Mutating a nanobody against thioredoxin

The target is thioredoxin from unclassified Gammaproteobacteria: MNGKKISLCTVLLVMLSCSQGDIDLHDTRSISSESLKGHWVIVNYWADWCPPCLKEIPELAKFSNLNPDIKVFGFNFDRLEGEELEEQLDRFGHTYPSLLTHPKTIWGIETPQSLPATFFINPNGEVVFASKRPIDATAIEEILSSLQ

The starting nanobody, numbered sequentially along its chain, is: QVQLQESGGGLVQAGGSLRLSCAASGSTFSLIYVGWYRQAPGKEREFVAGISRYGSAIYADSVKGRFTISRDNAKNTVYLQMNSLKPEDTAVYYCAVLDPNAASFDLGAPSQYGYWGQGTQVTVSS

Predicted complex (target, then binder):
Amino acid sequence: MNGKKISLCTVLLVMLSCSQGDIDLHDTRSISSESLKGHWVIVNYWADWCPPCLKEIPELAKFSNLNPDIKVFGFNFDRLEGEELEEQLDRFGHTYPSLLTHPKTIWGIETPQSLPATFFINPNGEVVFASKRPIDATAIEEILSSLQ
Amino acid sequence: QVQLQESGGGLVQAGGSLRLSCAASGSTFSLIYVGWYRQAPGKEREFVAGISRYGSAIYADSVKGRFTISRDNAKNTVYLQMNSLKPEDTAVYYCAVLDPNAASFDLGAPSQYGYWGQGTQVTVSS
């Protein structure tokens, strides 16, 4: 792209900017589902009224910190956002990103009827496993190993 | 201890509507998650709809689009608006509160609920 393509180079630079994601996060960032390709993705459903969910959060945070190439997301079952969500994220140590965009629109995940629920998406963007029981960092490692 | 009382049941023609209420009383106790269940003669109790204290709702596939669950936390009351009723909706309807100490949080499983109402009959005639 050259100077006569400044509109087109502007479109290309805007394309990098206009490839704004189809995925909104709690902290006003947007990412694209395309940017998740090539990575394992873990999506964890939780609510503050779900004690087993709250016990998982530190384990997911630890796993996420140790494995930056694996994309870990929370999704609040009650669809909280803004200051109410941020207060809960801080209170429970939820240091990995929280999705605002519904996982159904991204991966076709239907709302689970049990909590906690943790979905594993492979590098091709396919949901390949769901855990309907509490997990810890060791369980995540074992699940990922078995899916490879 | 929480005590639950359903009301609003009755006889209705197919295509009609009813609104059920589930009023909670007893010790001060937050209704963290409330489910509606129904039991037809000879059938097991089945999940209809549930609602969190924040208003997030889940519906059984058989009632989606026809039933709406709602709550009024100031009145400790949960409602089930039932529209487009069918003879298959004939059942005793129960409300229940999720046991905060349940071993798992399967929101559709009756075993996860610690307090139950006595039920209200809904009969849909063709």

Every structure and outcome here comes from a computer prediction of the interface, with nothing measured in a lab.

Do asparagine in place of Ser52 and glutamine in place of Ser56 make this binder stickier? No, it is predicted to be far less sticky. Both CDR2 serines hydrogen-bond to target Asp78, while lying against target Trp49 and Phe77 respectively. The variant has no reliable pose, so perhaps the longer amides cannot fit where the small hydroxyls do. The starting design remains the parent.

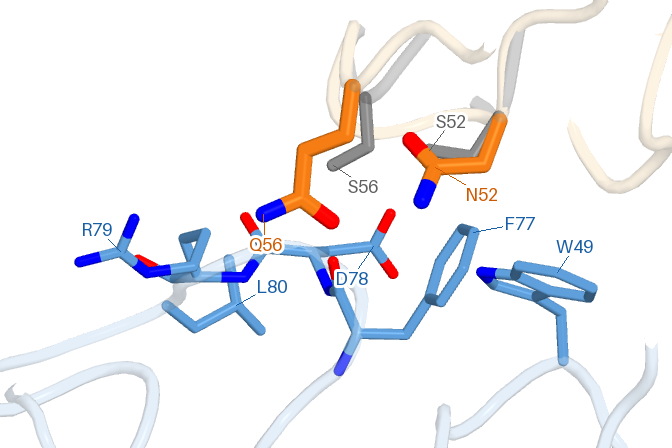
Asparagine in place of Ser52 and glutamine in place of Ser56, overlaid on the parent's pose, with old side chains gray, new ones orange and target residues, including Trp49 and Asp78, blue. Here and below, any dashes link polar atoms that lie close in one sampled model; a bond that most other predictions lack is treated as absent in the text.

How do histidine in place of Arg53 and methionine in place of Leu107 affect the binder's affinity? Predicted affinity decreases. Arg53 forms a salt bridge with target Asp48, whereas the shorter, mostly neutral histidine finds no lasting partner. In CDR3, methionine keeps the backbone hydrogen bond to target Gln113 but trades target Trp49 for Ser114. Either loss could matter, and neither mutation is kept.

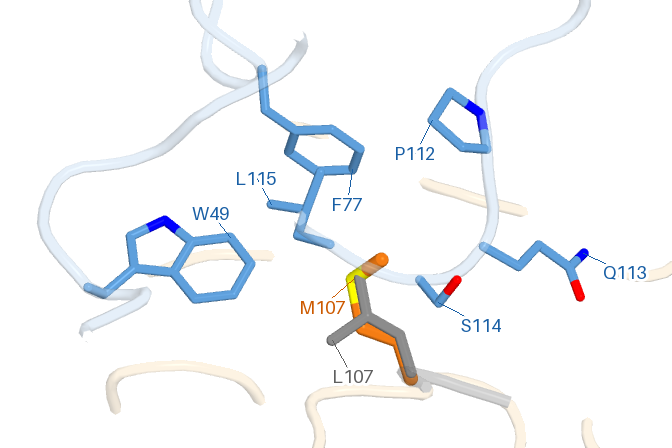
Methionine in place of Leu107, near target Trp49, Phe77, Gln113 and Ser114.

Would you expect leucine in place of Ala102 and phenylalanine in place of Leu107 to loosen the binder's hold? No, the modelled hold tightens. Phe107 retains leucine's contacts with target Trp49, Phe77 and Gln113 and adds Ser114 and Leu115, while Leu102 only grazes target Pro52. The broad ring plausibly fills this patch better, although binder Phe105 and Ser56 lose some contacts and neither mutation is tested alone. This variant becomes the parent.

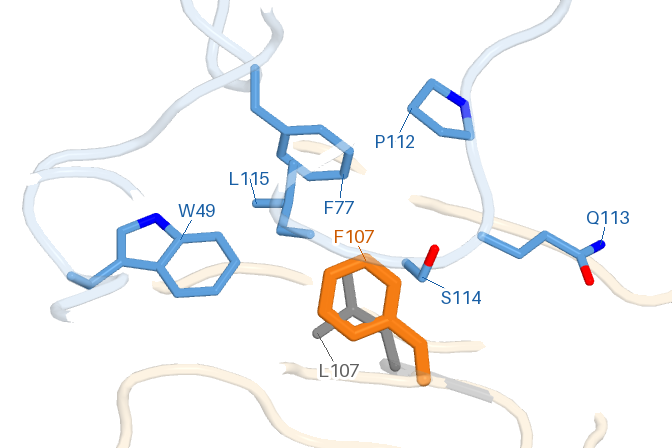
Phenylalanine in place of Leu107, near target Trp49, Phe77 and Leu115.

Is the binder stickier with glutamate in place of Arg53, phenylalanine in place of Leu98 and leucine in place of Ala103? No, it is computed to be much less sticky. In the parent, Arg53 rests on target Trp49, Leu98 skims it, and Ala103 brushes target Pro52 and Pro134. The variant cannot be placed with confidence and is dropped. Repulsion between glutamate and target Asp48 is one possible cause, and crowding is another.

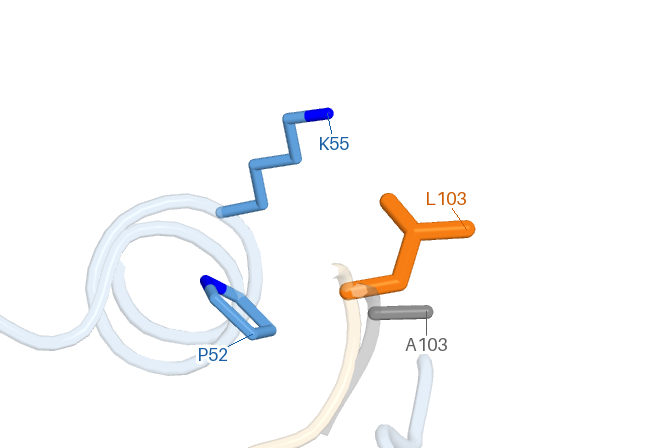
Leucine in place of Ala103, near target Pro52 and Lys55.

What happens to affinity with valine in place of the binder's Ser52 and isoleucine in place of Ala103? Predicted affinity falls sharply. No dependable pose emerges, and the parent stays. Valine lacks the hydroxyl that Ser52 offers target Asp78, which suggests a need for a small polar residue, though added bulk at 103, near target Pro52, may contribute.

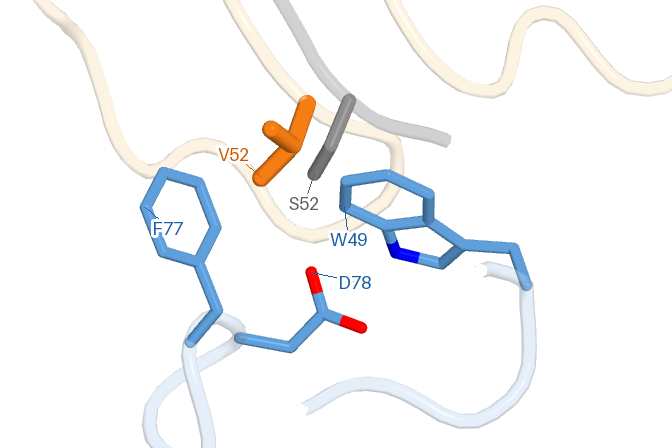
Valine in place of Ser52, near target Trp49, Phe77 and Asp78.

Should phenylalanine in place of Leu98 and tyrosine in place of Phe107 loosen the binder's hold? Yes, the predicted hold loosens greatly. Both parent residues border target Trp49, and the variant's position is uncertain. Tyrosine may push a hydroxyl into a largely nonpolar patch, or a ring at 98 may crowd the tryptophan. Both mutations are discarded.

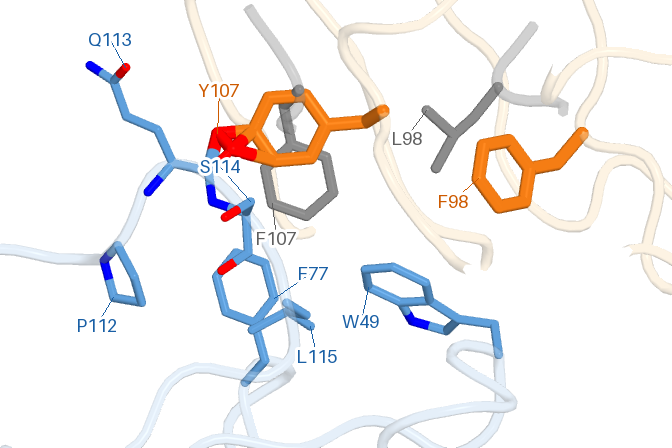
Phenylalanine in place of Leu98 and tyrosine in place of Phe107, near target Trp49 and Phe77.

Do arginine in place of Ile32, asparagine in place of Asp99 and glycine in place of Ala103 make the binder stickier? No, it is predicted to be far less sticky. In CDR1, arginine loses isoleucine's contact with target Trp49. Position 99 has no stable target contact either way, and glycine brushes target Pro52 and Pro134 as alanine does. These modest differences do not readily explain so large a drop. The parent is retained.

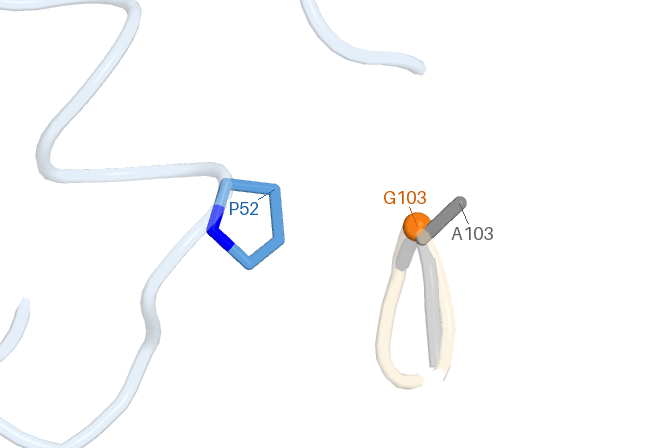
Glycine in place of Ala103, near target Pro52.

How does the binder's affinity respond to valine in place of Tyr54, threonine in place of Ser104 and leucine in place of Phe107? Computed affinity decreases steeply. Tyr54 hydrogen-bonds to target Asp48 and covers target Trp49, Asp78 and Leu80, Phe107 fills the neighboring patch, and Ser104 makes only glancing contacts. With no trustworthy pose to inspect, the loss of two well-packed rings is a likely but unproven cause. The parent stands.

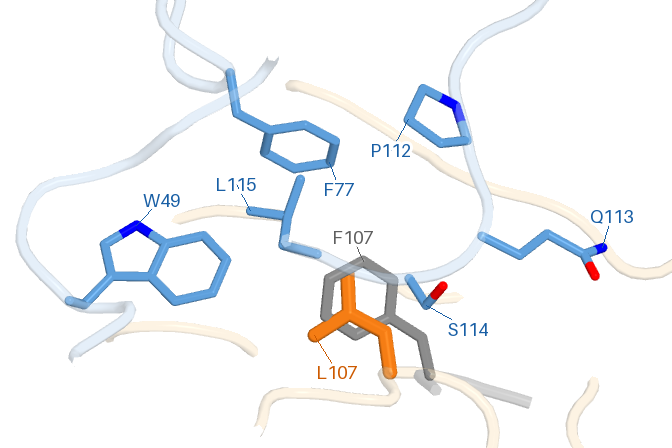
Leucine in place of Phe107, near target Trp49, Phe77 and Leu115.

Would you expect threonine in place of Ile32 and valine in place of Ile58 to loosen the binder's hold? Yes, the modelled hold loosens. Threonine still lies against target Trp49. Ile58 sits against target Phe77, Thr111 and Gln113, but valine, one carbon smaller, loses Thr111 and scarcely reaches the others. That thinner packing may explain the decline, and neither mutation carries forward.

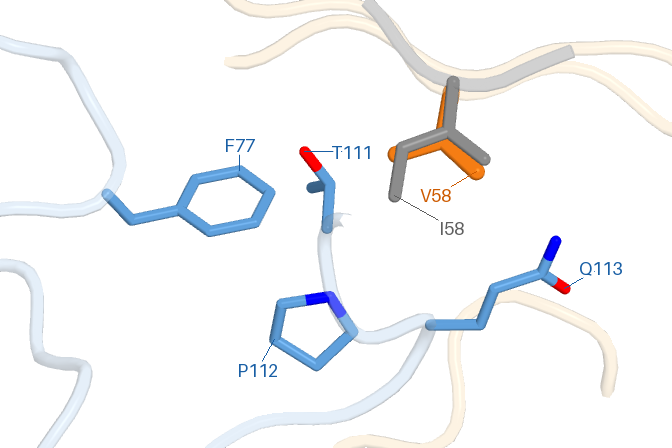
Valine in place of Ile58, near target Phe77, Thr111 and Gln113.

Does the binder become stickier with phenylalanine in place of Ser104 and arginine in place of Phe107? No, the prediction is much less sticky. The variant has no convincing pose and is set aside. Arginine would bring a charge among target Trp49, Phe77 and Leu115, where shedding its water is probably costly. The effect of replacing the lightly engaged Ser104 cannot be separated out.

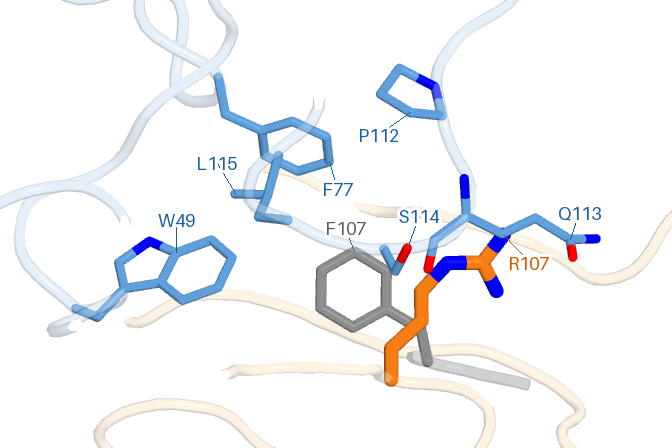
Arginine in place of Phe107, near target Trp49, Phe77 and Leu115.

What effect do isoleucine in place of Tyr33 and tryptophan in place of Ser104 have on the binder's affinity? There is no discernible effect on predicted affinity. Isoleucine meets target Trp49 as tyrosine does, and tryptophan exchanges serine's faint contacts for packing against target Arg133. Binder Asp106 gains target Ser114, but binder Phe107 loses target Phe77 and Ser114, and binder Ile32 leaves Trp49. Gains and losses may cancel, and the parent is unchanged.

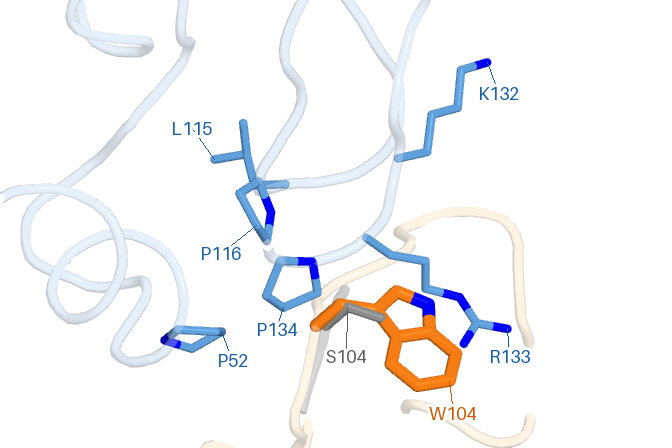
Tryptophan in place of Ser104, near target Lys132, Arg133 and Pro134.

Would serine in place of the binder's Gln112 and alanine in place of its Gly114 loosen its hold? No, they are predicted to tighten it. Neither CDR3 position steadily touches the target, before or after. Elsewhere, binder Leu98 settles onto target Trp49, while binder Phe105 leaves that residue and regains target Pro52 and Leu115. An indirect effect on loop shape seems plausible. Both mutations join the parent.

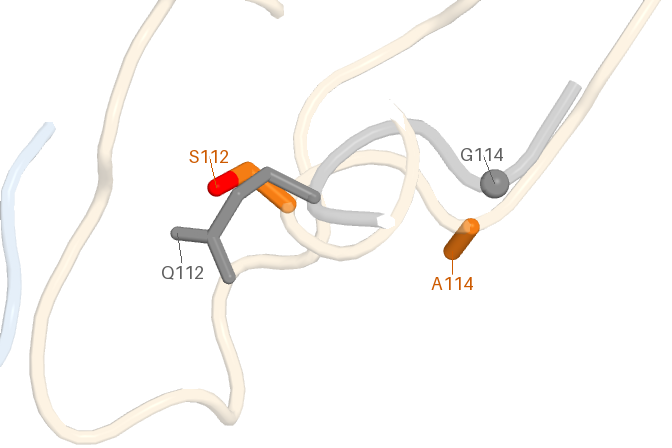
Serine in place of Gln112 and alanine in place of Gly114, with no target residue close enough to draw.

Do glycine in place of Ile32, tyrosine in place of Pro100 and valine in place of Ala103 make the binder stickier? Yes, it is predicted to be stickier. Pro100 only grazes target Pro51, whereas tyrosine packs against it, and aromatic rings often pair well with proline. Ile32 has no lasting contact to lose in this parent, and glycine just reaches target Trp49. Valine keeps alanine's light contacts. Tyrosine offers the most visible explanation, but the three share the credit and all carry forward.

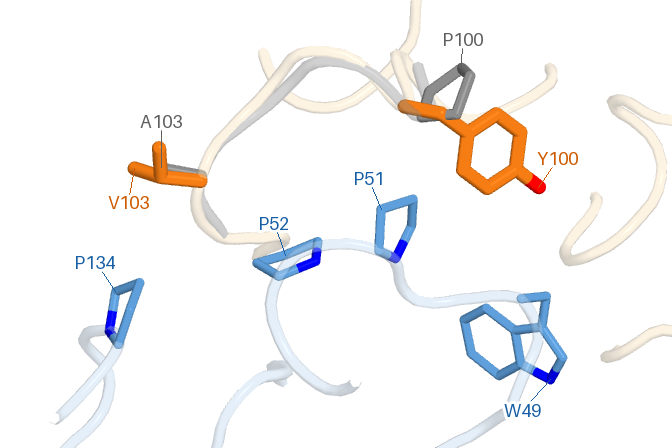
Tyrosine in place of Pro100 and valine in place of Ala103, near target Pro51, Pro52 and Pro134.

How do proline in place of Arg53 and lysine in place of Tyr54 affect the binder's affinity? Modelled affinity decreases. Proline touches target Trp49 but gives up the salt bridge to target Asp48. Lysine keeps contact with target Asp78 and pairs with Glu84, yet loses tyrosine's hydrogen bonds to target Asp48 and Gln88 and most of its packing. Binder Tyr100 also loses its packing against target Pro51. The new contacts apparently cannot compensate, so the parent stays.

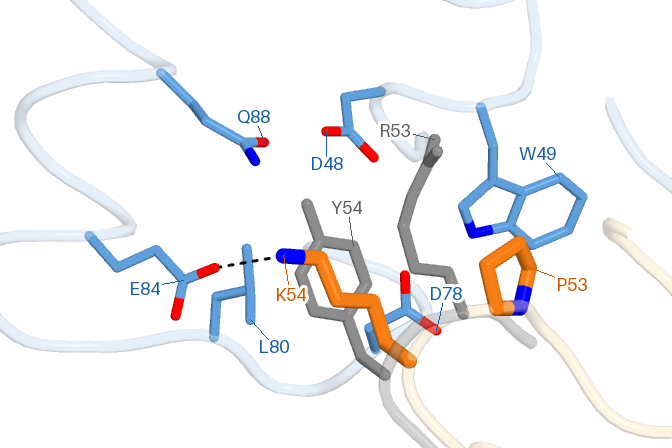
Proline in place of Arg53 and lysine in place of Tyr54, near target Asp48, Trp49 and Glu84.

Would you expect alanine in place of Leu102 and leucine in place of Phe107 to loosen the binder's hold? Yes, the predicted hold loosens greatly. Position 102 brushes target Pro52 either way. Leucine keeps the backbone bond to target Gln113 but loses target Ser114 and Leu115, while binder Ile58 gains target Phe77. This reversal of the third step again points to the ring at 107, although the two positions still change together. Neither mutation is kept.

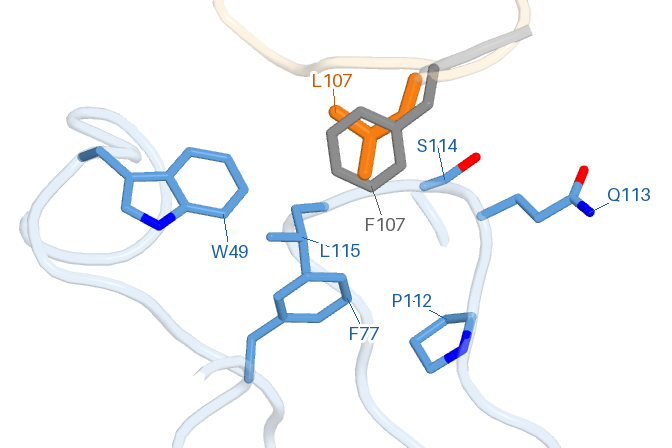
Leucine in place of Phe107, near target Gln113, Ser114 and Leu115.

The best design comes from the thirteenth step, with a confidently modelled interface and far better predicted binding than the start. It carries Gly32, Tyr100, Leu102, Val103, Phe107, Ser112 and Ala114: QVQLQESGGGLVQAGGSLRLSCAASGSTFSLGYVGWYRQAPGKEREFVAGISRYGSAIYADSVKGRFTISRDNAKNTVYLQMNSLKPEDTAVYYCAVLDYNLVSFDFGAPSSYAYWGQGTQVTVSS

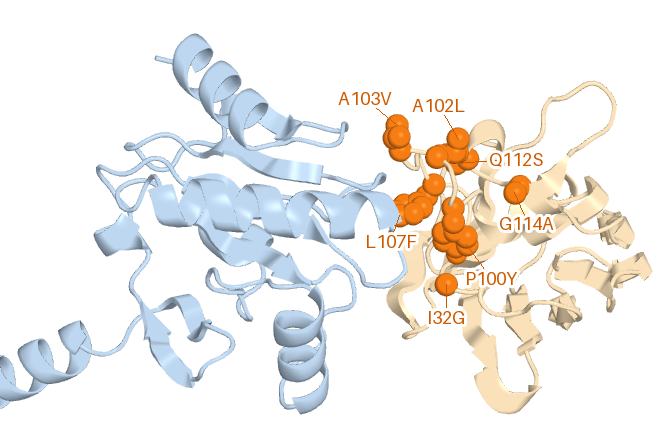
The final complex, with the target pale blue, the binder pale orange and side chains that differ from the start as orange spheres.

The predictions favor a binder that surrounds target Trp49 with mostly aromatic and nonpolar side chains, here Tyr33, Tyr54, Leu98 and Phe107. In CDR2 they favor small hydroxyl-bearing residues at 52 and 56 for target Asp78, a positive charge at 53 for target Asp48, and a ring that also hydrogen-bonds at 54. In CDR3, Phe105 and Phe107 combine nonpolar packing with backbone hydrogen bonds to target Leu115 and Gln113, while Tyr100 covers target Pro51. Positions away from the contact surface, such as the binder's 112 and 114, can also matter.

The predictions disfavor enlarging the CDR2 serines, replacing Arg53 or Tyr54, shortening Ile58, adding a ring at 98, and putting an aliphatic, polar or charged residue at 107. Because every step changes several residues, each preference remains an inference.